Engineer: A phenylalanine on one strand of the target, a bacterial BrnT family toxin, meets several nanobody side chains at once. Here is the target: MLIERLIWDTWNRDHIAQHDVTPEEVEQVISNEYVFFPSYKGRVVVIGLTDTGRALHITLATHGVETYYVVTARVADRKERAYYQKYKDEQQEVSV

And the starting nanobody, numbered sequentially rather than by an antibody scheme: QVQLVESGGGLVQAGDSLTLSCAASGRTDRILDLGWFRQHPGKEREFVASINVIIDDTYYADSVKGRFTISRDDVKNMVYLQMNSLKPEDTAVYYCAAKLPSPYLPEFNAFDYWGQGTQVTVSS

Modelled complex:
Amino acid sequence: MLIERLIWDTWNRDHIAQHDVTPEEVEQVISNEYVFFPSYKGRVVVIGLTDTGRALHITLATHGVETYYVVTARVADRKERAYYQKYKDEQQEVSV
Amino acid sequence: QVQLVESGGGLVQAGDSLTLSCAASGRTDRILDLGWFRQHPGKEREFVASINVIIDDTYYADSVKGRFTISRDDVKNMVYLQMNSLKPEDTAVYYCAAKLPSPYLPEFNAFDYWGQGTQVTVSS
Repeated sequence: MLIERLIWDTWNRDHIAQHDVTPEEVEQVISNEYVFFPSYKGRVVVIGLTDTGRALHITLATHGVETYYVVTARVADRKERAYYQKYKDEQQEVSV
Repeated sequence: QVQLVESGGGLVQAGDSLTLSCAASGRTDRILDLGWFRQHPGKEREFVASINVIIDDTYYADSVKGRFTISRDDVKNMVYLQMNSLKPEDTAVYYCAAKLPSPYLPEFNAFDYWGQGTQVTVSS
């Protein structure tokens, strides 16, 4: 999965601030190694770490070619962190 | 590899309830999503409901919202579809399906393993 650009507006910045998450932290997660899976109605869940090692769950909506709107972001729970640890090295095609 | 076996289908009357069950076996530790699809005669298979086992979110087709409920039992590796207020339009073969993690982003409805199907017939 390739993310070239995140779309920010006043609404989604304020929304994630309610979860004590900053746009900078979301940008860090997508710049690091992350795991992902599709969600309903063209959404994608991303789980990964900030530069400080804070684990986030990020929900994205497709907004164009390699461009996504940040729907929400919050601290990942224990099950989501376990999924990240188990699959972070498997999120690319493997020649075997 | 994952094997899926549905049960609980049958003939019921409009307004009745029915519970479908699906037993998963094999590499169940790798299942990301469990779901139900259905196929009406002469039609393509359509999405009914699914549950993501990591975030515990449930998803429903608009035609079944409020009437159908998906649930799972992790210990028994079971997924259920509770179907209430059944209508003749719900008559179909119902399939259990599983999605595993992928190195790429598949379509939401792209499931990897499928059961044999169970017939549900709702008479008016």

What surrounds that residue?

Analyst: The target's Phe37 lies in a strand running from Phe36 to Tyr40. Nearby, a target helix presents Lys79, Glu80, Tyr83, Lys86, Tyr87, Glu90 and Gln91. All structures and binding outcomes here are computed, and none is measured.

Engineer: What is the net effect of mutating the nanobody's Ile55 to Leu, Tyr104 to Lys and Phe108 to Val?

Analyst: A large predicted loss, with no reliable pose. In the starting design, CDR2's Ile55 rests on the target's Phe37 and Glu80. In CDR3, Phe108 covers target Ser39 and Tyr40, while Tyr104 grazes Phe36. Valine offers less surface than phenylalanine, but the blame can't be assigned.

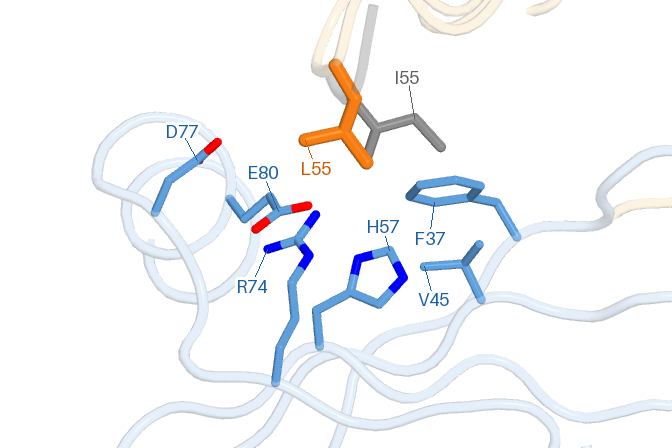
Ile55 to Leu near target Phe37 and Glu80, with the old side chain gray, the new one orange and target residues blue. Each close-up shows one of several predicted models, with close polar atoms joined by dashes; the text follows the consensus of the predictions, so the two can differ.

Engineer: What verdict would you give Val53 to Thr with Pro103 to Asn?

Analyst: Favourable; predicted binding goes up. Position 53 keeps its backbone hydrogen bond to target Lys79, and CDR3's position 103 still only brushes the target. The nanobody's Ile54 gains contact with target Phe37, which may help. This becomes the best design so far, and both mutations carry forward.

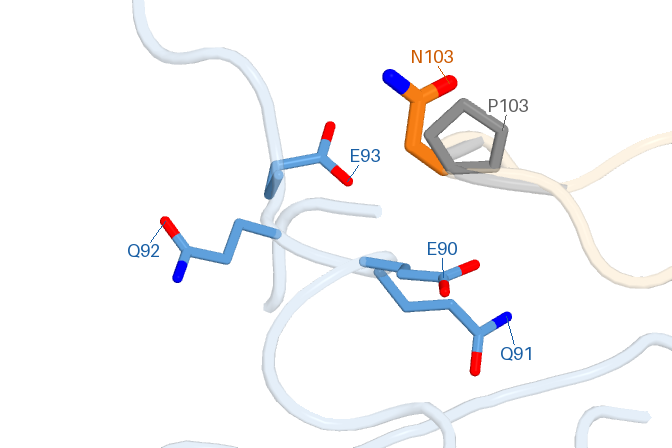
Pro103 to Asn near target Glu90 and Gln91.

Engineer: Tyr104 to Phe with Leu105 to Val: gain, loss or wash?

Analyst: A large predicted loss. Position 104 stays marginal. CDR3's Leu105 nestles against the target's Phe36, Phe37, Pro38 and Val44, whereas valine makes no lasting contact. It is probably too short to reach this hydrophobic patch.

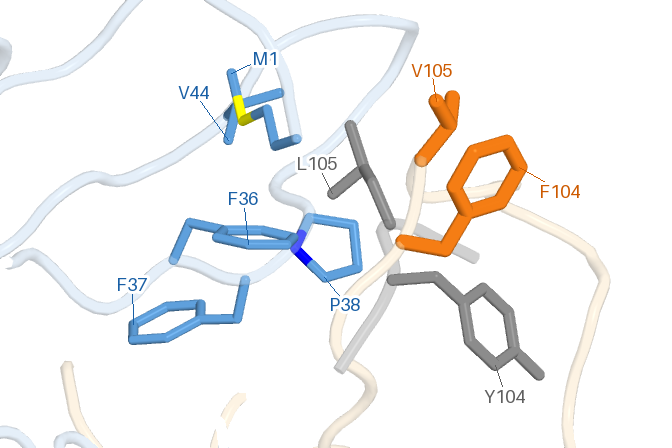
Leu105 to Val and Tyr104 to Phe near target Phe36, Phe37, Pro38 and Val44.

Engineer: What's the verdict on Asn52 to Tyr with Pro106 to Gln?

Analyst: Strongly unfavourable in the predictions, with no dependable pose. CDR2's Asn52 normally lies against target Phe37, and CDR3's Pro106 against target Pro38. Either replacement might disturb the fit along that strand.

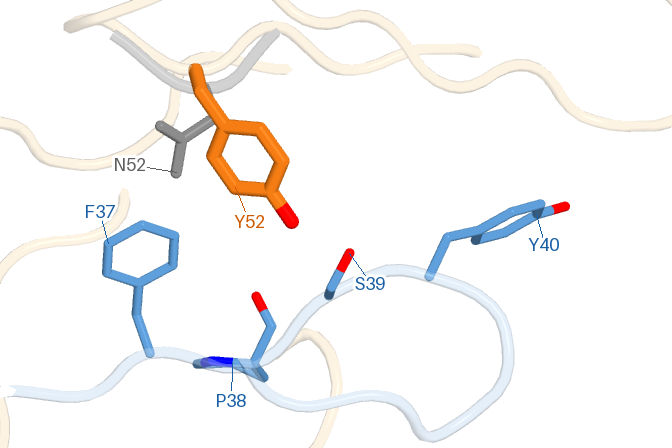
Asn52 to Tyr near target Phe37, Pro38 and Ser39.

Engineer: What follows from Tyr59 to Pro with Leu105 to Arg?

Analyst: Decline, and a steep one in predicted binding. The pose becomes uncertain. CDR2's Tyr59 hydrogen-bonds to target Ser39 and leans on Tyr40, and proline lacks its hydroxyl and aromatic ring. Arginine also brings charge to the hydrophobic patch.

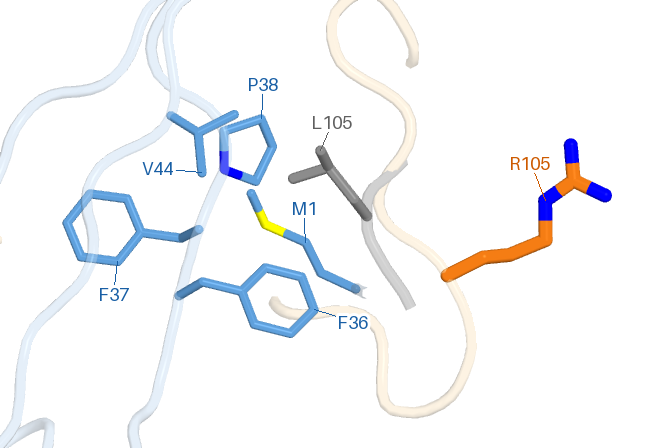
Leu105 to Arg near target Phe36, Phe37 and Val44.

Engineer: What is the net effect of Ile55 to Asn with Leu105 to Trp?

Analyst: A heavy predicted loss, without a trustworthy pose. Both original side chains touch target Phe37. Asparagine gives up hydrophobic surface, and tryptophan may be too bulky for leucine's place.

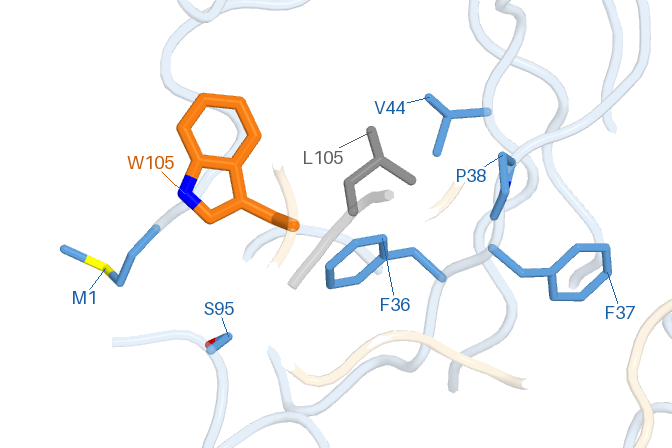
Leu105 to Trp near target Met1, Phe36 and Phe37.

Engineer: How would you judge Ile54 to His with Leu105 to Trp?

Analyst: Very unfavourable; predicted binding drops and no clear pose emerges. CDR2's Ile54 sits against the target's Phe37, Glu80 and Tyr83, where a polar ring may fit poorly. Tryptophan is a shared suspect with the previous variant, though it never appears alone.

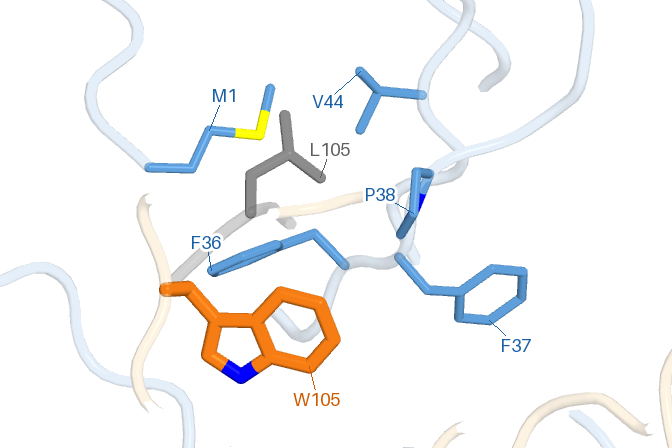
Leu105 to Trp near target Phe37, Pro38 and Val44.

Engineer: Quick check on Leu32 to Tyr with Phe108 to Tyr?

Analyst: A large predicted loss, with the placement unresolved. CDR1's Leu32 contacts both Phe37 and Tyr83 of the target, and tyrosine may not fit there. The added hydroxyl at 108, beside target Ser39 and Tyr40, could also cost something.

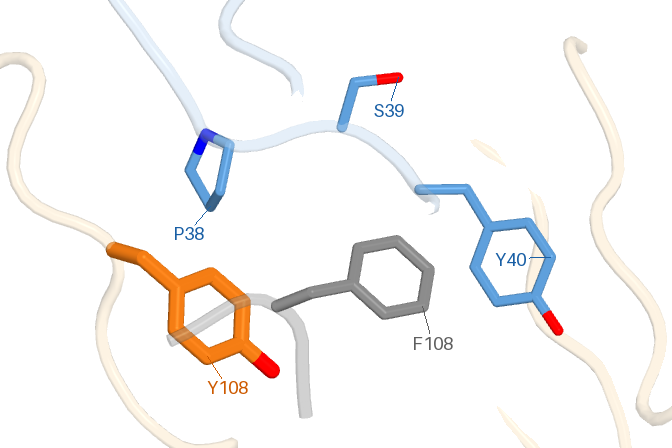
Phe108 to Tyr near target Pro38, Ser39 and Tyr40.

Engineer: What's the verdict on Pro101 to Trp with Asn103 to Lys?

Analyst: Unfavourable, with weaker predicted binding. CDR3's Pro101 rests on target Tyr83 and Tyr87. Tryptophan keeps both, hydrogen-bonds to Tyr83 and reaches Glu90 and Gln91, while position 103 stays peripheral. But the nanobody's Leu32 loses Tyr83, so the new contacts may come at an existing one's expense.

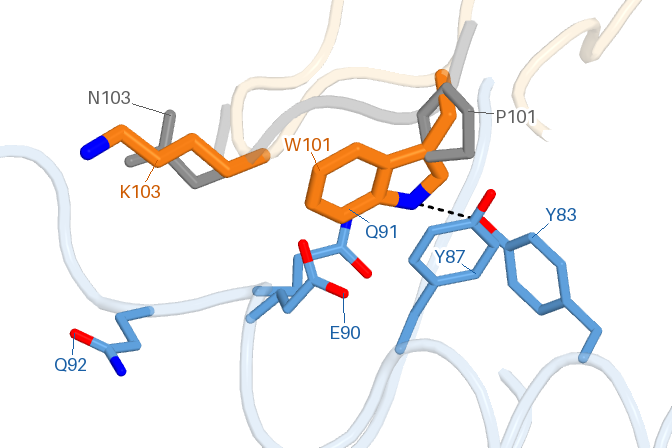
Pro101 to Trp and Asn103 to Lys near target Tyr83, Tyr87 and Gln91.

Engineer: A verdict on Ile54 to Val, Ile55 to Leu and Pro106 to Thr?

Analyst: Decline, predicted to be severe, with no settled pose. The two isoleucines ordinarily share target Phe37 and Glu80, and Pro106 meets target Pro38. This is the second poor variant containing Leu55, which hints that shape matters there.

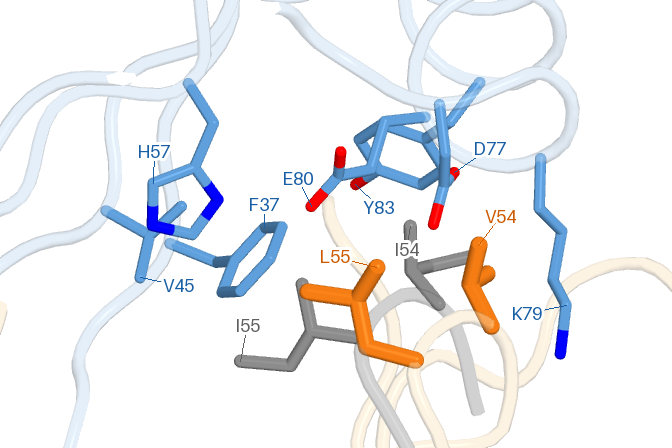
Ile54 to Val and Ile55 to Leu near target Phe37, Glu80 and Tyr83.

Engineer: What is the net effect of Ser102 to Thr with Glu107 to Asp?

Analyst: Essentially none is predicted, and neither mutation is kept. In CDR3, position 102 bonds to target Gln91 through its backbone, which threonine preserves. Either acid at 107 only skims target Pro38.

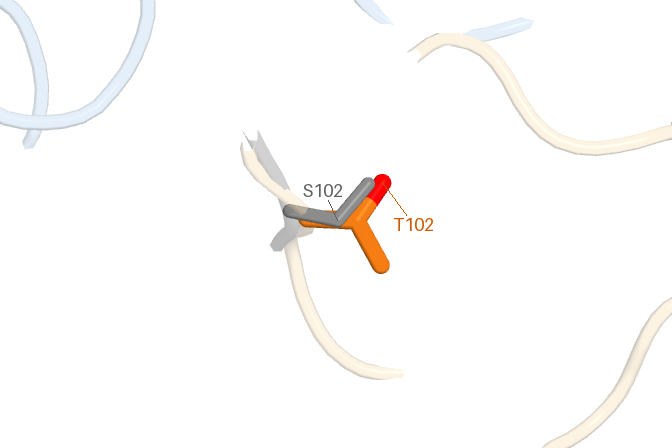
Ser102 to Thr, with no target residue near enough to be drawn.

Engineer: Your verdict on Ile55 to Val, Asp56 to Glu and Leu105 to Met?

Analyst: Unfavourable; predicted binding goes down. Glutamate keeps CDR2's salt bridge to target Lys79, and methionine keeps leucine's contacts while adding target Met1. However, Val55 holds only Glu80, and both it and the nanobody's Ile54 lose target Phe37. That exposed ring is the likeliest cost.

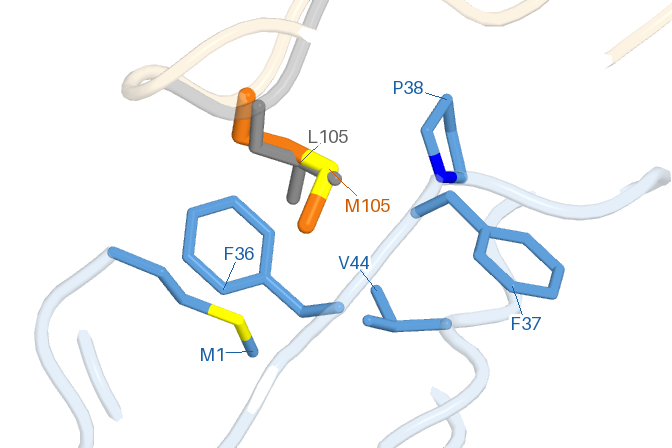
Leu105 to Met near target Met1, Phe36 and Val44.

Engineer: Ile55 to Tyr, Leu105 to Phe and Pro106 to Arg: gain, loss or wash?

Analyst: A major predicted loss, lacking any firm pose. All three put larger side chains where the originals meet the target's Phe37 or Pro38, so crowding is plausible.

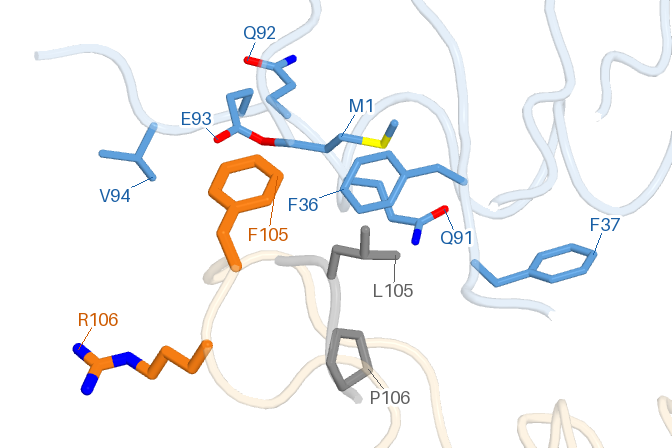
Leu105 to Phe and Pro106 to Arg near target Phe36, Phe37 and Val94.

Engineer: What's the verdict on Leu32 to Pro with Tyr104 to Lys?

Analyst: Much weaker predicted binding, and no reliable pose. Proline probably can't match leucine's reach to target Phe37 and Tyr83, and may distort CDR1. Tyr104 has little contact to lose, but lysine isn't cleared, since the first variant also carries it.

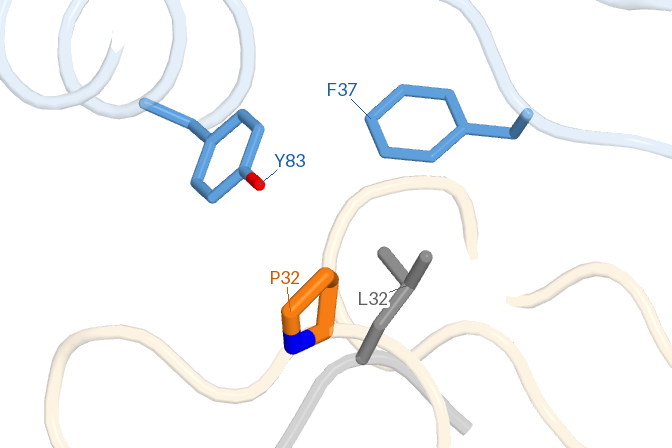
Leu32 to Pro near target Phe37 and Tyr83.

Engineer: Asp57 to Glu, Tyr104 to Arg and Pro106 to Thr?

Analyst: Improvement, as predicted binding goes. CDR2's position 57 stays off the target, Arg104 grazes target Phe36 as tyrosine does, and Thr106 touches Pro38 less than proline does. The nanobody's Leu105 even loses target Phe37, so the contacts don't explain the gain. All three mutations enter the best design so far.

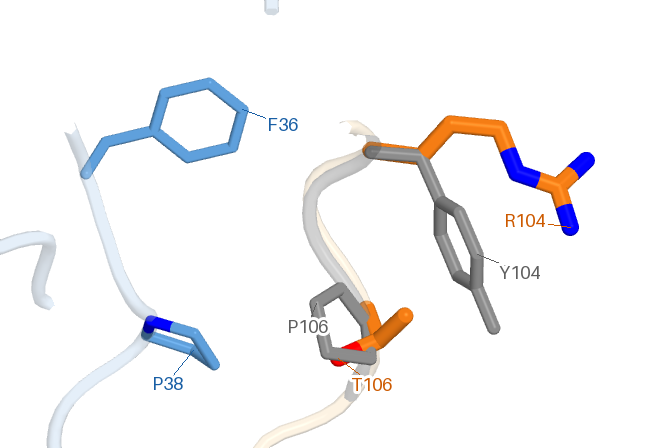
Pro106 to Thr and Tyr104 to Arg near target Phe36 and Pro38.

Engineer: What is the net effect of Asp29 to Asn with Asn52 to Ala?

Analyst: A large predicted loss, leaving the pose in doubt. CDR1's Asp29 holds target Lys86 by a salt bridge and a backbone hydrogen bond, and neutral asparagine can't form the bridge. Alanine also offers target Phe37 less surface than Asn52. Either could matter.

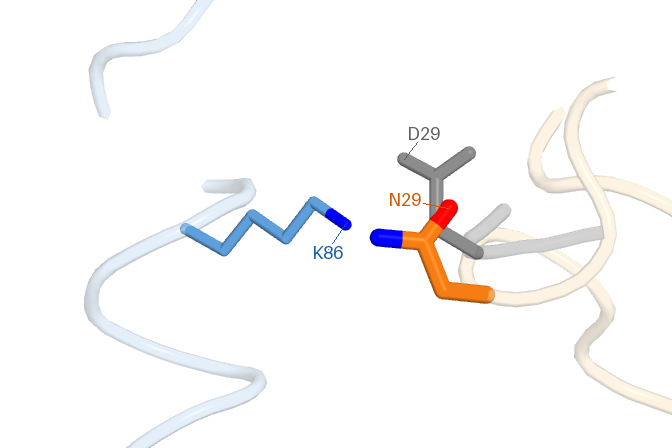
Asp29 to Asn near target Lys86.

Engineer: What verdict would you give Ile54 to Val with Lys99 to Arg?

Analyst: Favourable; predicted binding rises. Valine retains the target's Phe37, Glu80 and Tyr83. In CDR3, arginine lies against target Pro38, which lysine only brushes, and that may help. The gain comes despite the nanobody's Arg30 leaving target Tyr87 and its Lys65 nearing the like-charged target Lys41. Both mutations join the best design so far.

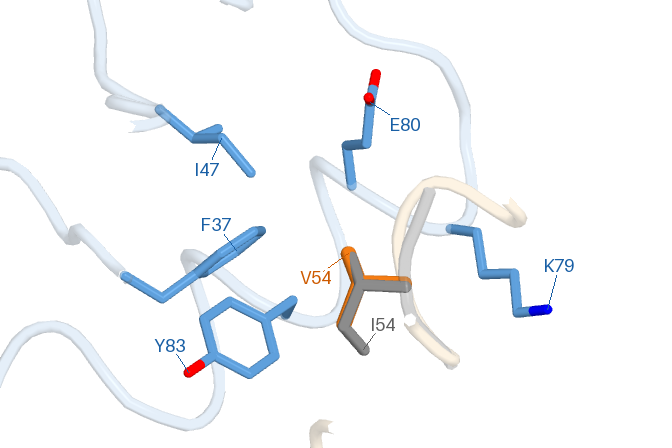
Ile54 to Val near target Phe37, Glu80 and Tyr83.

Engineer: Quick check on Ile55 to Leu, Asn103 to Pro and Asn109 to Leu?

Analyst: A large predicted loss, with no credible pose. In the best design so far, Asn103 rests on target Gln91 and Val94, while CDR3's Asn109 makes no steady contact. Leu55 is again suspect, especially as Val54 and Thr106, its earlier companions, both appear in improved variants.

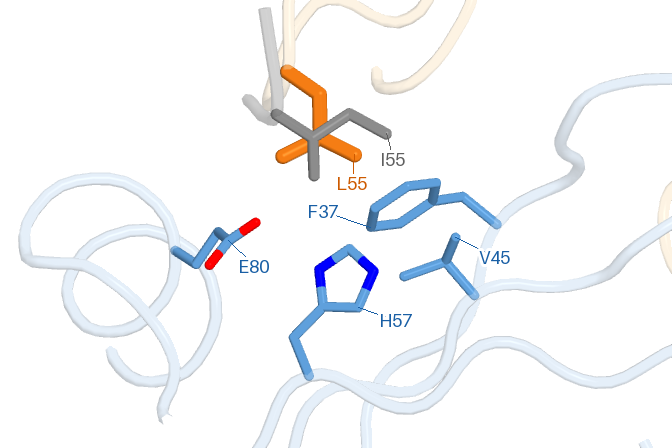
Ile55 to Leu near target Phe37, Val45 and Glu80.

Engineer: Which design comes out best overall?

Analyst: The one carrying Thr53, Val54, Glu57, Arg99, Asn103, Arg104 and Thr106. It has a confident modelled interface and far better predicted binding than the start: QVQLVESGGGLVQAGDSLTLSCAASGRTDRILDLGWFRQHPGKEREFVASINTVIDETYYADSVKGRFTISRDDVKNMVYLQMNSLKPEDTAVYYCAARLPSNRLTEFNAFDYWGQGTQVTVSS

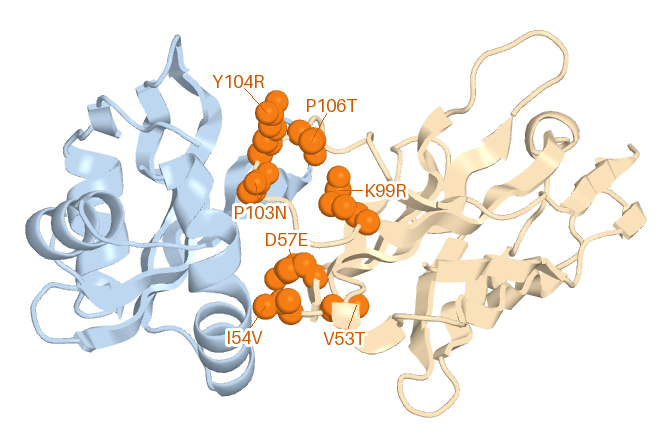
The whole final complex, with the target pale blue, the nanobody pale orange and side chains that differ from the start as orange spheres.

Engineer: So what does this target want from a binder?

Analyst: The predictions favor close-fitting side chains around target Phe37: the nanobody's Leu32, Asn52, Ile55, and valine or isoleucine at 54. They favor Leu105 on the hydrophobic patch at target Phe36, Pro38 and Val44, with aromatic Tyr59 and Phe108 by target Ser39 and Tyr40.

Along the helix, they favor acids at nanobody positions 29 and 56 for target Lys86 and Lys79, Arg30 for target Glu90, and compact Pro101 against target Tyr83 and Tyr87. Nanobody positions 53, 57, 99, 102, 103, 104, 106 and 107 accept at least some change.

They disfavor uncovering or crowding target Phe37, and every variant that replaces the nanobody's Leu32, Asn52, Ile55 or Leu105 fares worse. Those mutations always come with others, so each position's importance remains an inference.